Interviewer: What is the target, and where is the binder meant to sit?

Designer: It is mL53, a large ribosomal subunit protein from Saccharomycetales yeasts. The site spans helices, strands and loops, mixing hydrophobic side chains with arginines. Every structure and binding effect here is computed, not measured.

Interviewer: The target sequence is: MITKYFTSAIVRMPPAGHAAKLARVFLAQIPPRQRTDIDVQFKLLNPTETAVPEIKVKFKDGTLLDVDPLTTSTREMVETFDRHSRKLQVEDALKE

The starting binder, a nanobody, is: EVQLVESGGGLVQAGGSLRLSCVASGITLGGHLIAWYRQPPGNERDWVATIVDGYAFEADSVKGRFTVSRDNAKNTLYLQMNSLEPEDTATYYCWDDQHMIWGQGTLVTVSS

Folding the sequences together gives this model.
Amino acid sequence: MITKYFTSAIVRMPPAGHAAKLARVFLAQIPPRQRTDIDVQFKLLNPTETAVPEIKVKFKDGTLLDVDPLTTSTREMVETFDRHSRKLQVEDALKE
Amino acid sequence: EVQLVESGGGLVQAGGSLRLSCVASGITLGGHLIAWYRQPPGNERDWVATIVDGYAFEADSVKGRFTVSRDNAKNTLYLQMNSLEPEDTATYYCWDDQHMIWGQGTLVTVSS
Repeated sequence: MITKYFTSAIVRMPPAGHAAKLARVFLAQIPPRQRTDIDVQFKLLNPTETAVPEIKVKFKDGTLLDVDPLTTSTREMVETFDRHSRKLQVEDALKE
Repeated sequence: EVQLVESGGGLVQAGGSLRLSCVASGITLGGHLIAWYRQPPGNERDWVATIVDGYAFEADSVKGRFTVSRDNAKNTLYLQMNSLEPEDTATYYCWDDQHMIWGQGTLVTVSS
């Protein structure tokens, strides 16, 4: 997962299930040296909460992208965020 | 057998500090999400703080006052609670996501 162009992320993680595993994978793919550069707003949902799980990323260009943690595979999540990161990577290269 | 045992609760005056401990046995903390929750009297359990893959997260209501940390050698999760308020009065629990278990809880009472 290309995280160079992330500025913040929202992670609302349920206590168990597919969405919980996906949220853990998302956080694990942020390199340690970038953990202070990305403002991660984290909440662990209660078992009885009605709030919907969420993974949302804000990019350096102000773009907001999200995935549905209940239905999105790890591969789909990585591809979704990488598509925008690659666009920004190309734009950076063209500027200089 | 997998167990979580909380300790360090008690009666403290407002503005005081406590350090809670959660000792895990039968599991290794490094591969699991272990979280602090609290249950105020007559209310639901609420998330307080956790460590996820080396990240420490604290709920907004306690951010800047509470600090979660982990000692993998002692298989122990800590909650340092500073600037305690009467609203922090609750039974504090550990939760392990992989085995879906709770500890027995430790009572914290903050008097004004």

Numbering is sequential along each chain, with no antibody scheme, and the template is the best design so far. In the binder's CDR2, V52 rests against target L27 and F42. Does V52F leave binding better or worse?

Designer: Better, by prediction, so it enters the template. Phenylalanine keeps both contacts and reaches target R24, probably covering surface that valine is too short to fill.

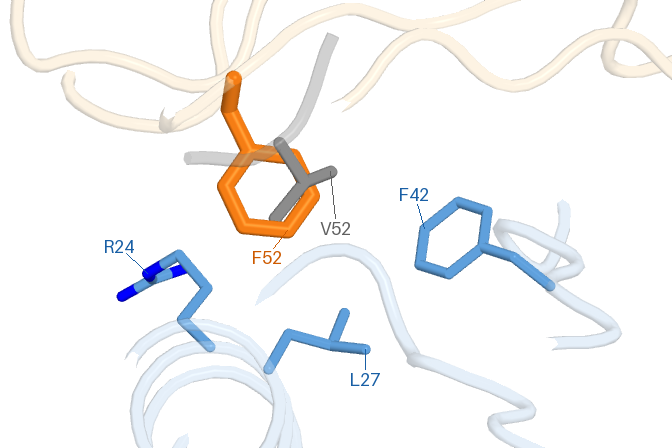
V52F beside target R24, L27 and F42, with the old side chain gray, the new one orange and target residues blue. Only one of the repeated predictions is pictured each time, with dashes for its possible hydrogen bonds; the text goes by what most predictions agree on, which may be fewer bonds.

Interviewer: F57, also in CDR2, lies against target L27, V40 and F42. True or false: F57I would favor binding.

Designer: False; predicted binding is far worse, and no reliable pose emerges. Isoleucine is hydrophobic too, so this patch may need the ring's reach and flat shape.

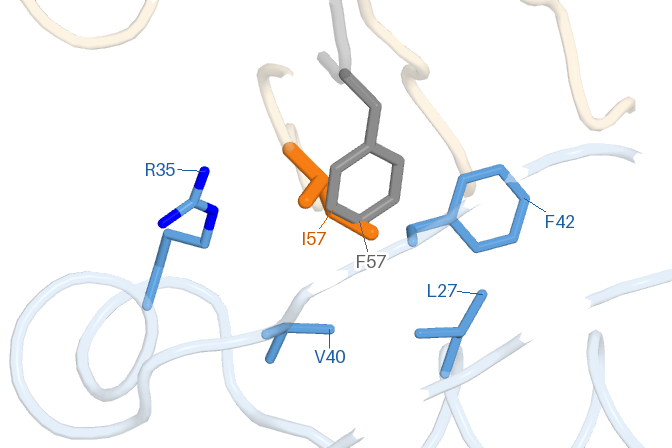
F57I with target L27, R35, V40 and F42.

Interviewer: Would I regret ordering Y55W+F57Y+W95F? Y55 touches and hydrogen-bonds to target R35 and L27, the latter through its backbone. F57 covers its hydrophobic patch, and W95 in CDR3 meets target P15 and L44.

Designer: Probably; modelled binding gets much worse. W55 adds target I30 but lacks the R35 hydrogen bond, Y57 keeps the same neighbors, and F95 loses L44. No single substitution can be blamed from this.

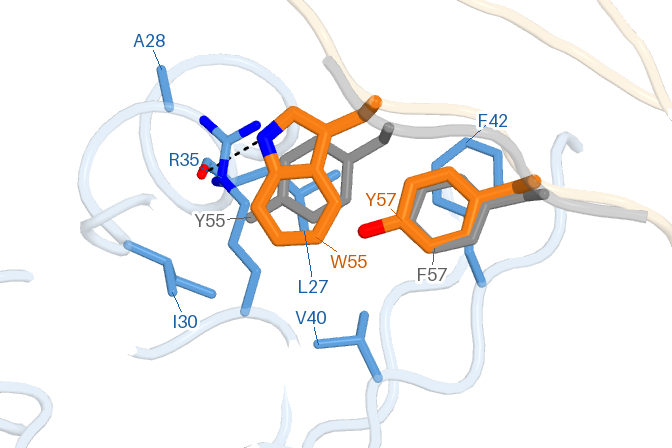
Y55W and F57Y with target L27, A28, I30, R35, V40 and F42.

Interviewer: Y55 still bridges target L27 and R35. Describe how the Y55E variant binds.

Designer: Far more weakly than the template, in the prediction, with no dependable pose. Glutamate might pair with the arginine, but presumably cannot replace the ring's packing.

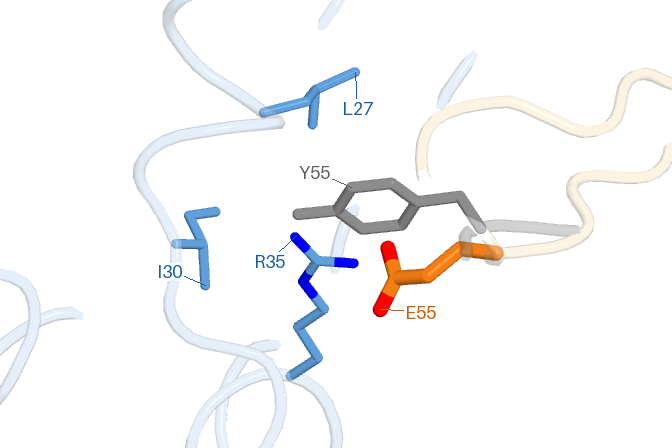
Y55E, laid onto the template's pose, with target L27, I30 and R35.

Interviewer: And Y55R, replacing those same contacts: better or worse?

Designer: Computed to be far worse, again without a trustworthy pose. Repulsion from target R35 is possible, but since both charges fare badly, losing the ring is the simpler explanation.

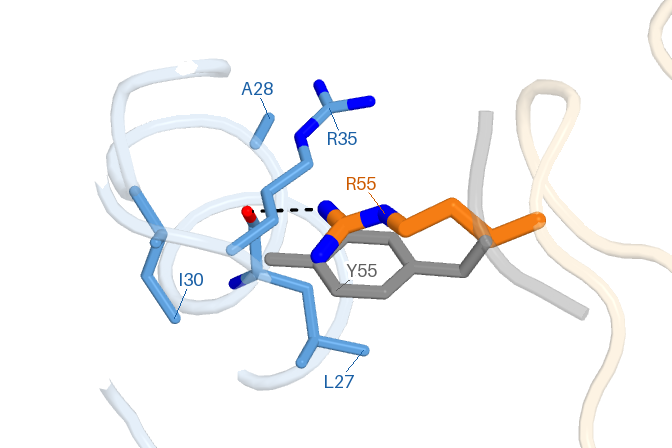
Y55R with target L27, A28, I30 and R35.

Interviewer: F52 contacts target R24, L27 and F42. True or false: F52D would favor binding.

Designer: False; it is expected to disfavor binding strongly, and the pose is uncertain. Despite the nearby arginine, a short, charged side chain likely suits this greasy spot poorly.

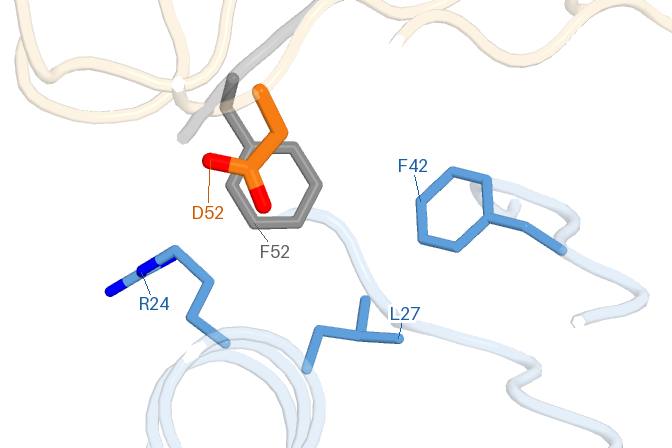
F52D, laid onto the template's pose, with target R24, L27 and F42.

Interviewer: Would I regret Y55W alone, replacing the tyrosine on target L27 and R35?

Designer: No, it improves predicted binding and is carried forward. Tryptophan keeps the L27 backbone bond and spreads onto target I30 and V40. That coverage apparently outweighs losing the R35 hydrogen bond and several contacts of binder Y37. It also points to F57Y, W95F or both in the earlier triple's decline.

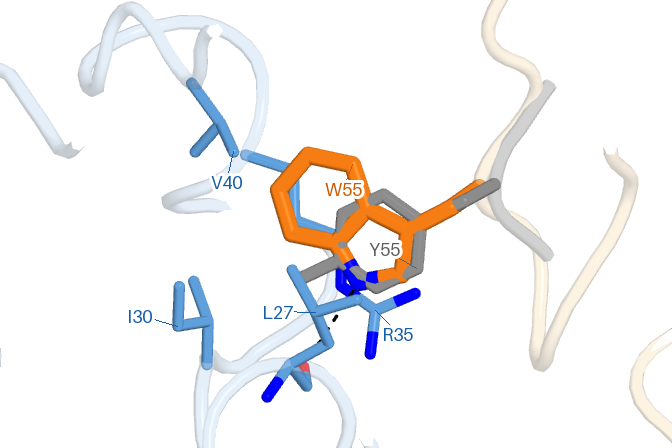
Y55W with target L27, I30, R35 and V40.

Interviewer: Describe how T28N+A56L+D97V binds. T28 and A56 have no lasting target contact, while D97 in CDR3 forms a salt bridge with target R24.

Designer: More weakly than the template, the model says. V97 trades the bridge for contact with target P15, and N28 and L56 make no steady contact. Binder D53 also loses a salt bridge to target R35, so the cause is unresolved.

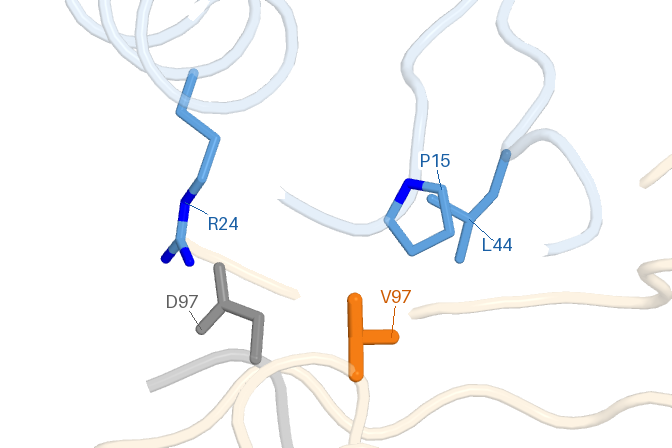
D97V with target P15, R24 and L44.

Interviewer: D53 touches target A28 and holds R35 by a salt bridge and a backbone hydrogen bond. F57 sits on target L27, V40 and F42. Is D53Y+F57Y better or worse?

Designer: Far worse, as predicted. Y53 keeps only the backbone bond, Y57 only F42, and binder W55 leaves target L27. The lost charge pair or a hydroxyl in a hydrophobic patch could each contribute.

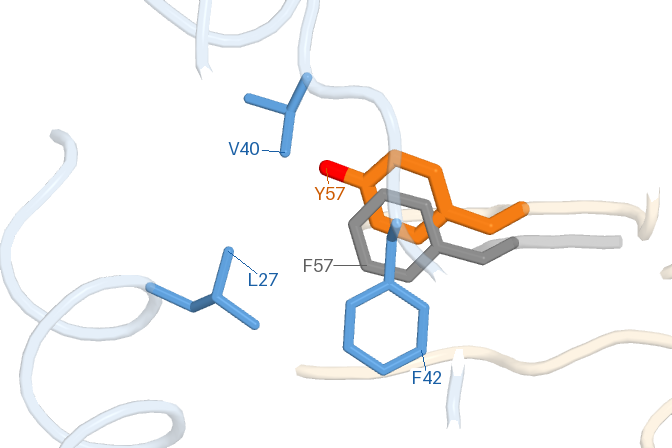
F57Y with target L27, V40 and F42.

Interviewer: I34 and E58 have no stable target contact, and M100 grazes target A16. True or false: I34L+E58Y+M100E would favor binding.

Designer: True in the model, and all three join the template. E100 settles against A16, while L34 and Y58 stay off the target. Binder framework residues Y37 and W102 gain contact with target P47, and Y37 bonds to target L45's backbone again. The benefit may be indirect and cannot be assigned to one substitution.

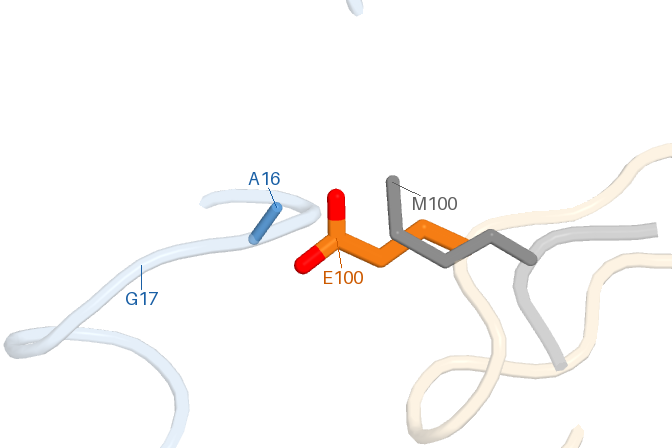
M100E with target A16 and G17.

Interviewer: Would I regret D97V+H99A? D97 leans on and salt-bridges target R24; H99 has no steady partner.

Designer: No, computed binding improves, so both are kept. V97 meets target M13, A99 stays clear, and binder W95 gains a hydrogen bond to target P15's backbone. The salt bridge looks dispensable here, though D97V also appeared in a weaker variant, so context seems to matter.

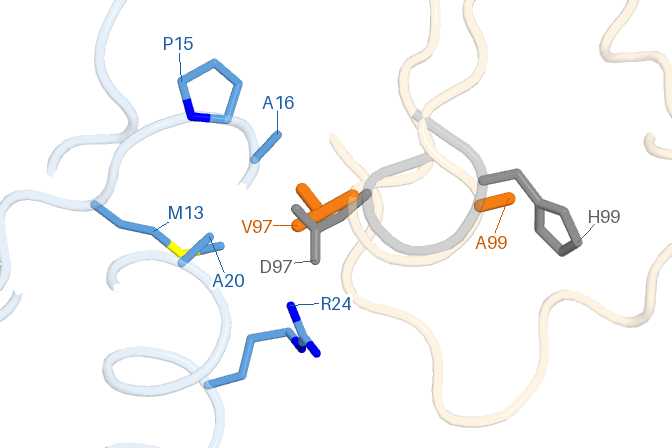
D97V and H99A with target M13, P15, A16, A20 and R24.

Interviewer: F57 still spans target L27, V40 and F42. Describe how F57L binds.

Designer: Much more weakly than the template, by prediction. Leucine reaches only F42, suggesting again that hydrophobicity alone is not enough.

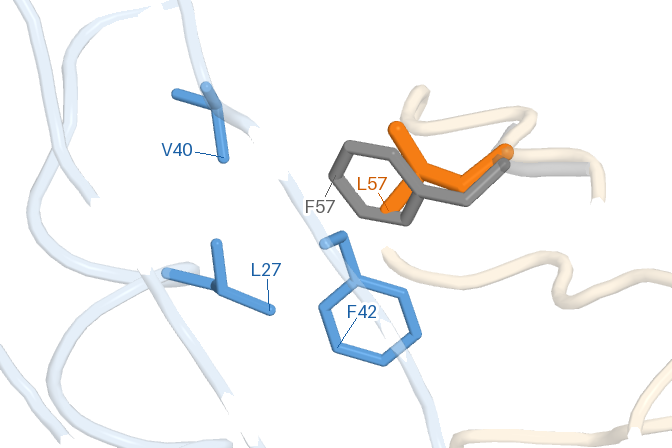
F57L with target L27, V40 and F42.

Interviewer: G54 brushes target R35, F57 fills its usual patch, and E100 rests on target A16. Is G54S+F57L+E100S better or worse?

Designer: Modelled as far worse. S54 hydrogen-bonds to R35, but L57 holds only F42 and S100 loses A16. F57L alone could account for the drop, and the new bonds do not rescue it.

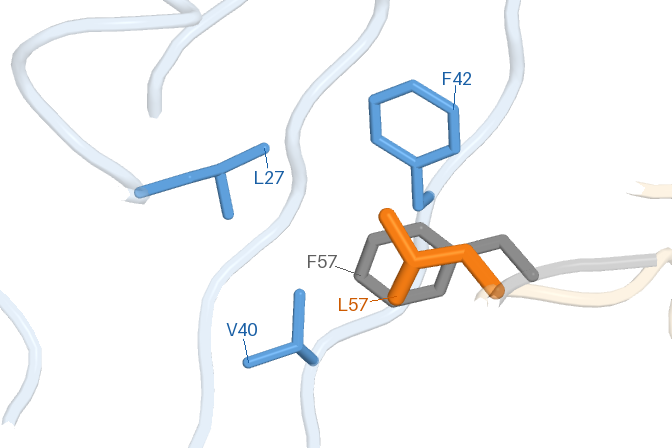
F57L, within the triple variant, with target L27, V40 and F42.

Interviewer: True or false: F57G, removing the ring from target L27, V40 and F42, would favor binding.

Designer: False; expected binding falls sharply. Glycine hardly reaches F42. Binder F52 and W55 pick up that contact, and binder D60 pairs with target K43, but this apparently cannot make up for the missing ring.

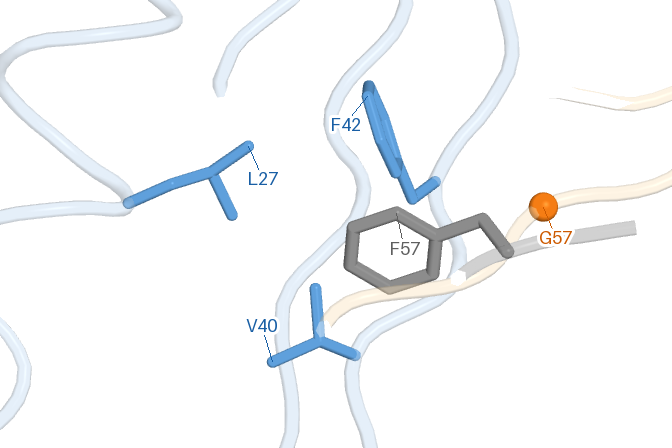
F57G with target L27, V40 and F42.

Interviewer: Would I regret A35D+V97A+E100G? A35 skims target L44, V97 touches target M13, and E100 touches target A16.

Designer: Probably; predicted binding gets far worse. D35 puts a charge against L44, A97 just grazes target R24, and G100 has no steady contact. Burying a charge and trimming CDR3's side chains are both plausible costs.

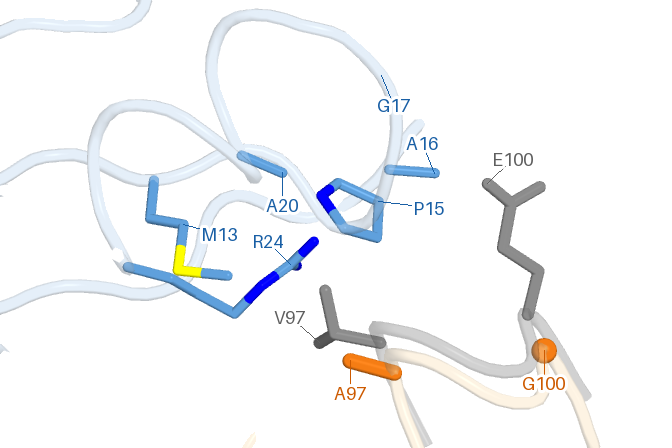
V97A and E100G with target M13, P15, A16, G17, A20 and R24.

Interviewer: Describe how F52W+V97I+E100R binds. F52 now lies on target R24, L27 and A28, with V97 on M13 and E100 on A16.

Designer: Far more weakly, in the model. W52 loses L27, I97 shifts to target P15, and R100 only brushes target A16 and G17. Binder W95 also loses its bond to P15. Extra bulk may upset the fit, though the charge reversal could matter too.

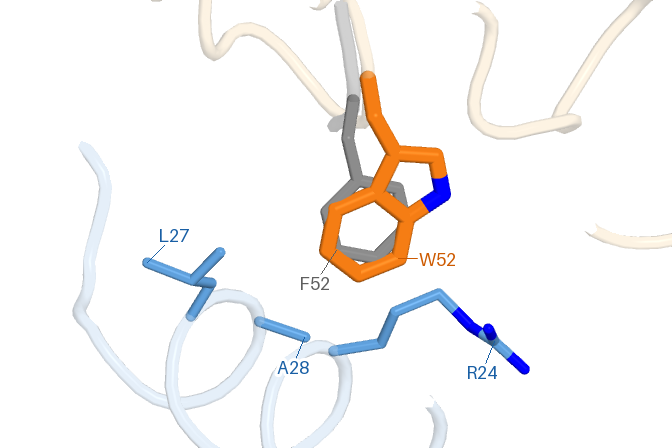
F52W with target R24, L27 and A28.

Interviewer: W55 covers target L27, I30, R35 and V40, and bonds to L27's backbone. Is W55D better or worse?

Designer: Computed to be far worse. Aspartate forms a salt bridge with R35 but gives up everything else, and binder F57 loses L27. Broad packing seems worth more here than a charge pair.

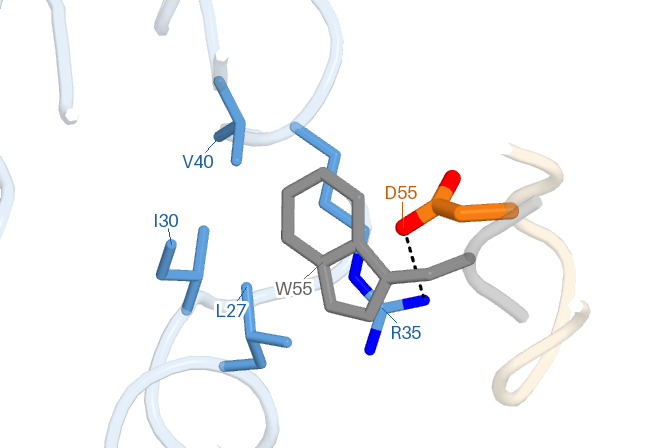
W55D with target L27, I30, R35 and V40.

Interviewer: L29 has no lasting target contact, and Q98 lies against target R24. True or false: L29I+Q98E would favor binding.

Designer: False; predicted binding is about unchanged, so the template stays. I29 remains off the target, and E98 adds a salt bridge to R24. The cost of shedding water may cancel that gain.

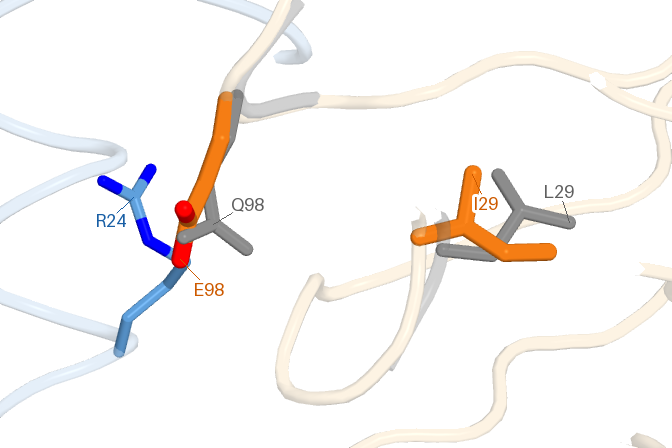
Q98E and L29I with target R24.

Interviewer: Which design comes out best overall?

Designer: The one carrying I34L+V52F+Y55W+E58Y+D97V+H99A+M100E, predicted to bind far better than the start, with a confidently modelled interface: EVQLVESGGGLVQAGGSLRLSCVASGITLGGHLLAWYRQPPGNERDWVATIFDGWAFYADSVKGRFTVSRDNAKNTLYLQMNSLEPEDTATYYCWDVQAEIWGQGTLVTVSS

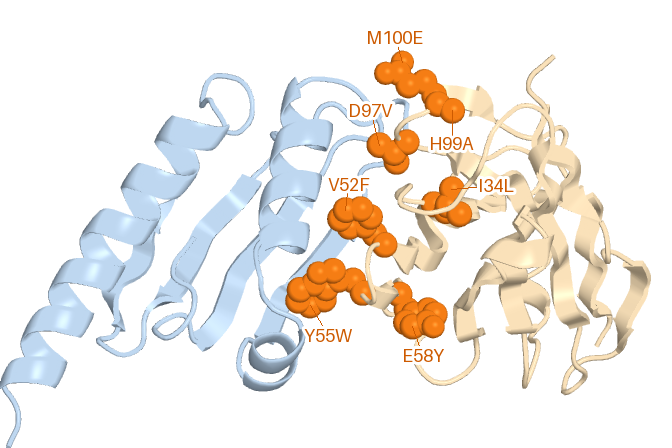
The final complex, with the target pale blue, the binder pale orange and side chains that differ from the start as orange spheres.

Interviewer: What does this target want from a binder?

Designer: The predictions favor aromatic side chains in CDR2: F52, W55 and F57 over the target's L27, I30, V40 and F42. Alongside them, D53 pairs with target R35. In CDR3, W95, V97 and E100 meet target P15, M13 and A16, though these positions only ever change in combinations. Binder Y37, R45, D46 and W47 line the target from F42 to P47, but are never varied.

The predictions argue against aliphatic residues or glycine at binder position 57, and less directly against tyrosine there. They also disfavor either charge at 55 and aspartate at 52. Above all, avoid giving up aromatic packing for a salt bridge to the target's arginines.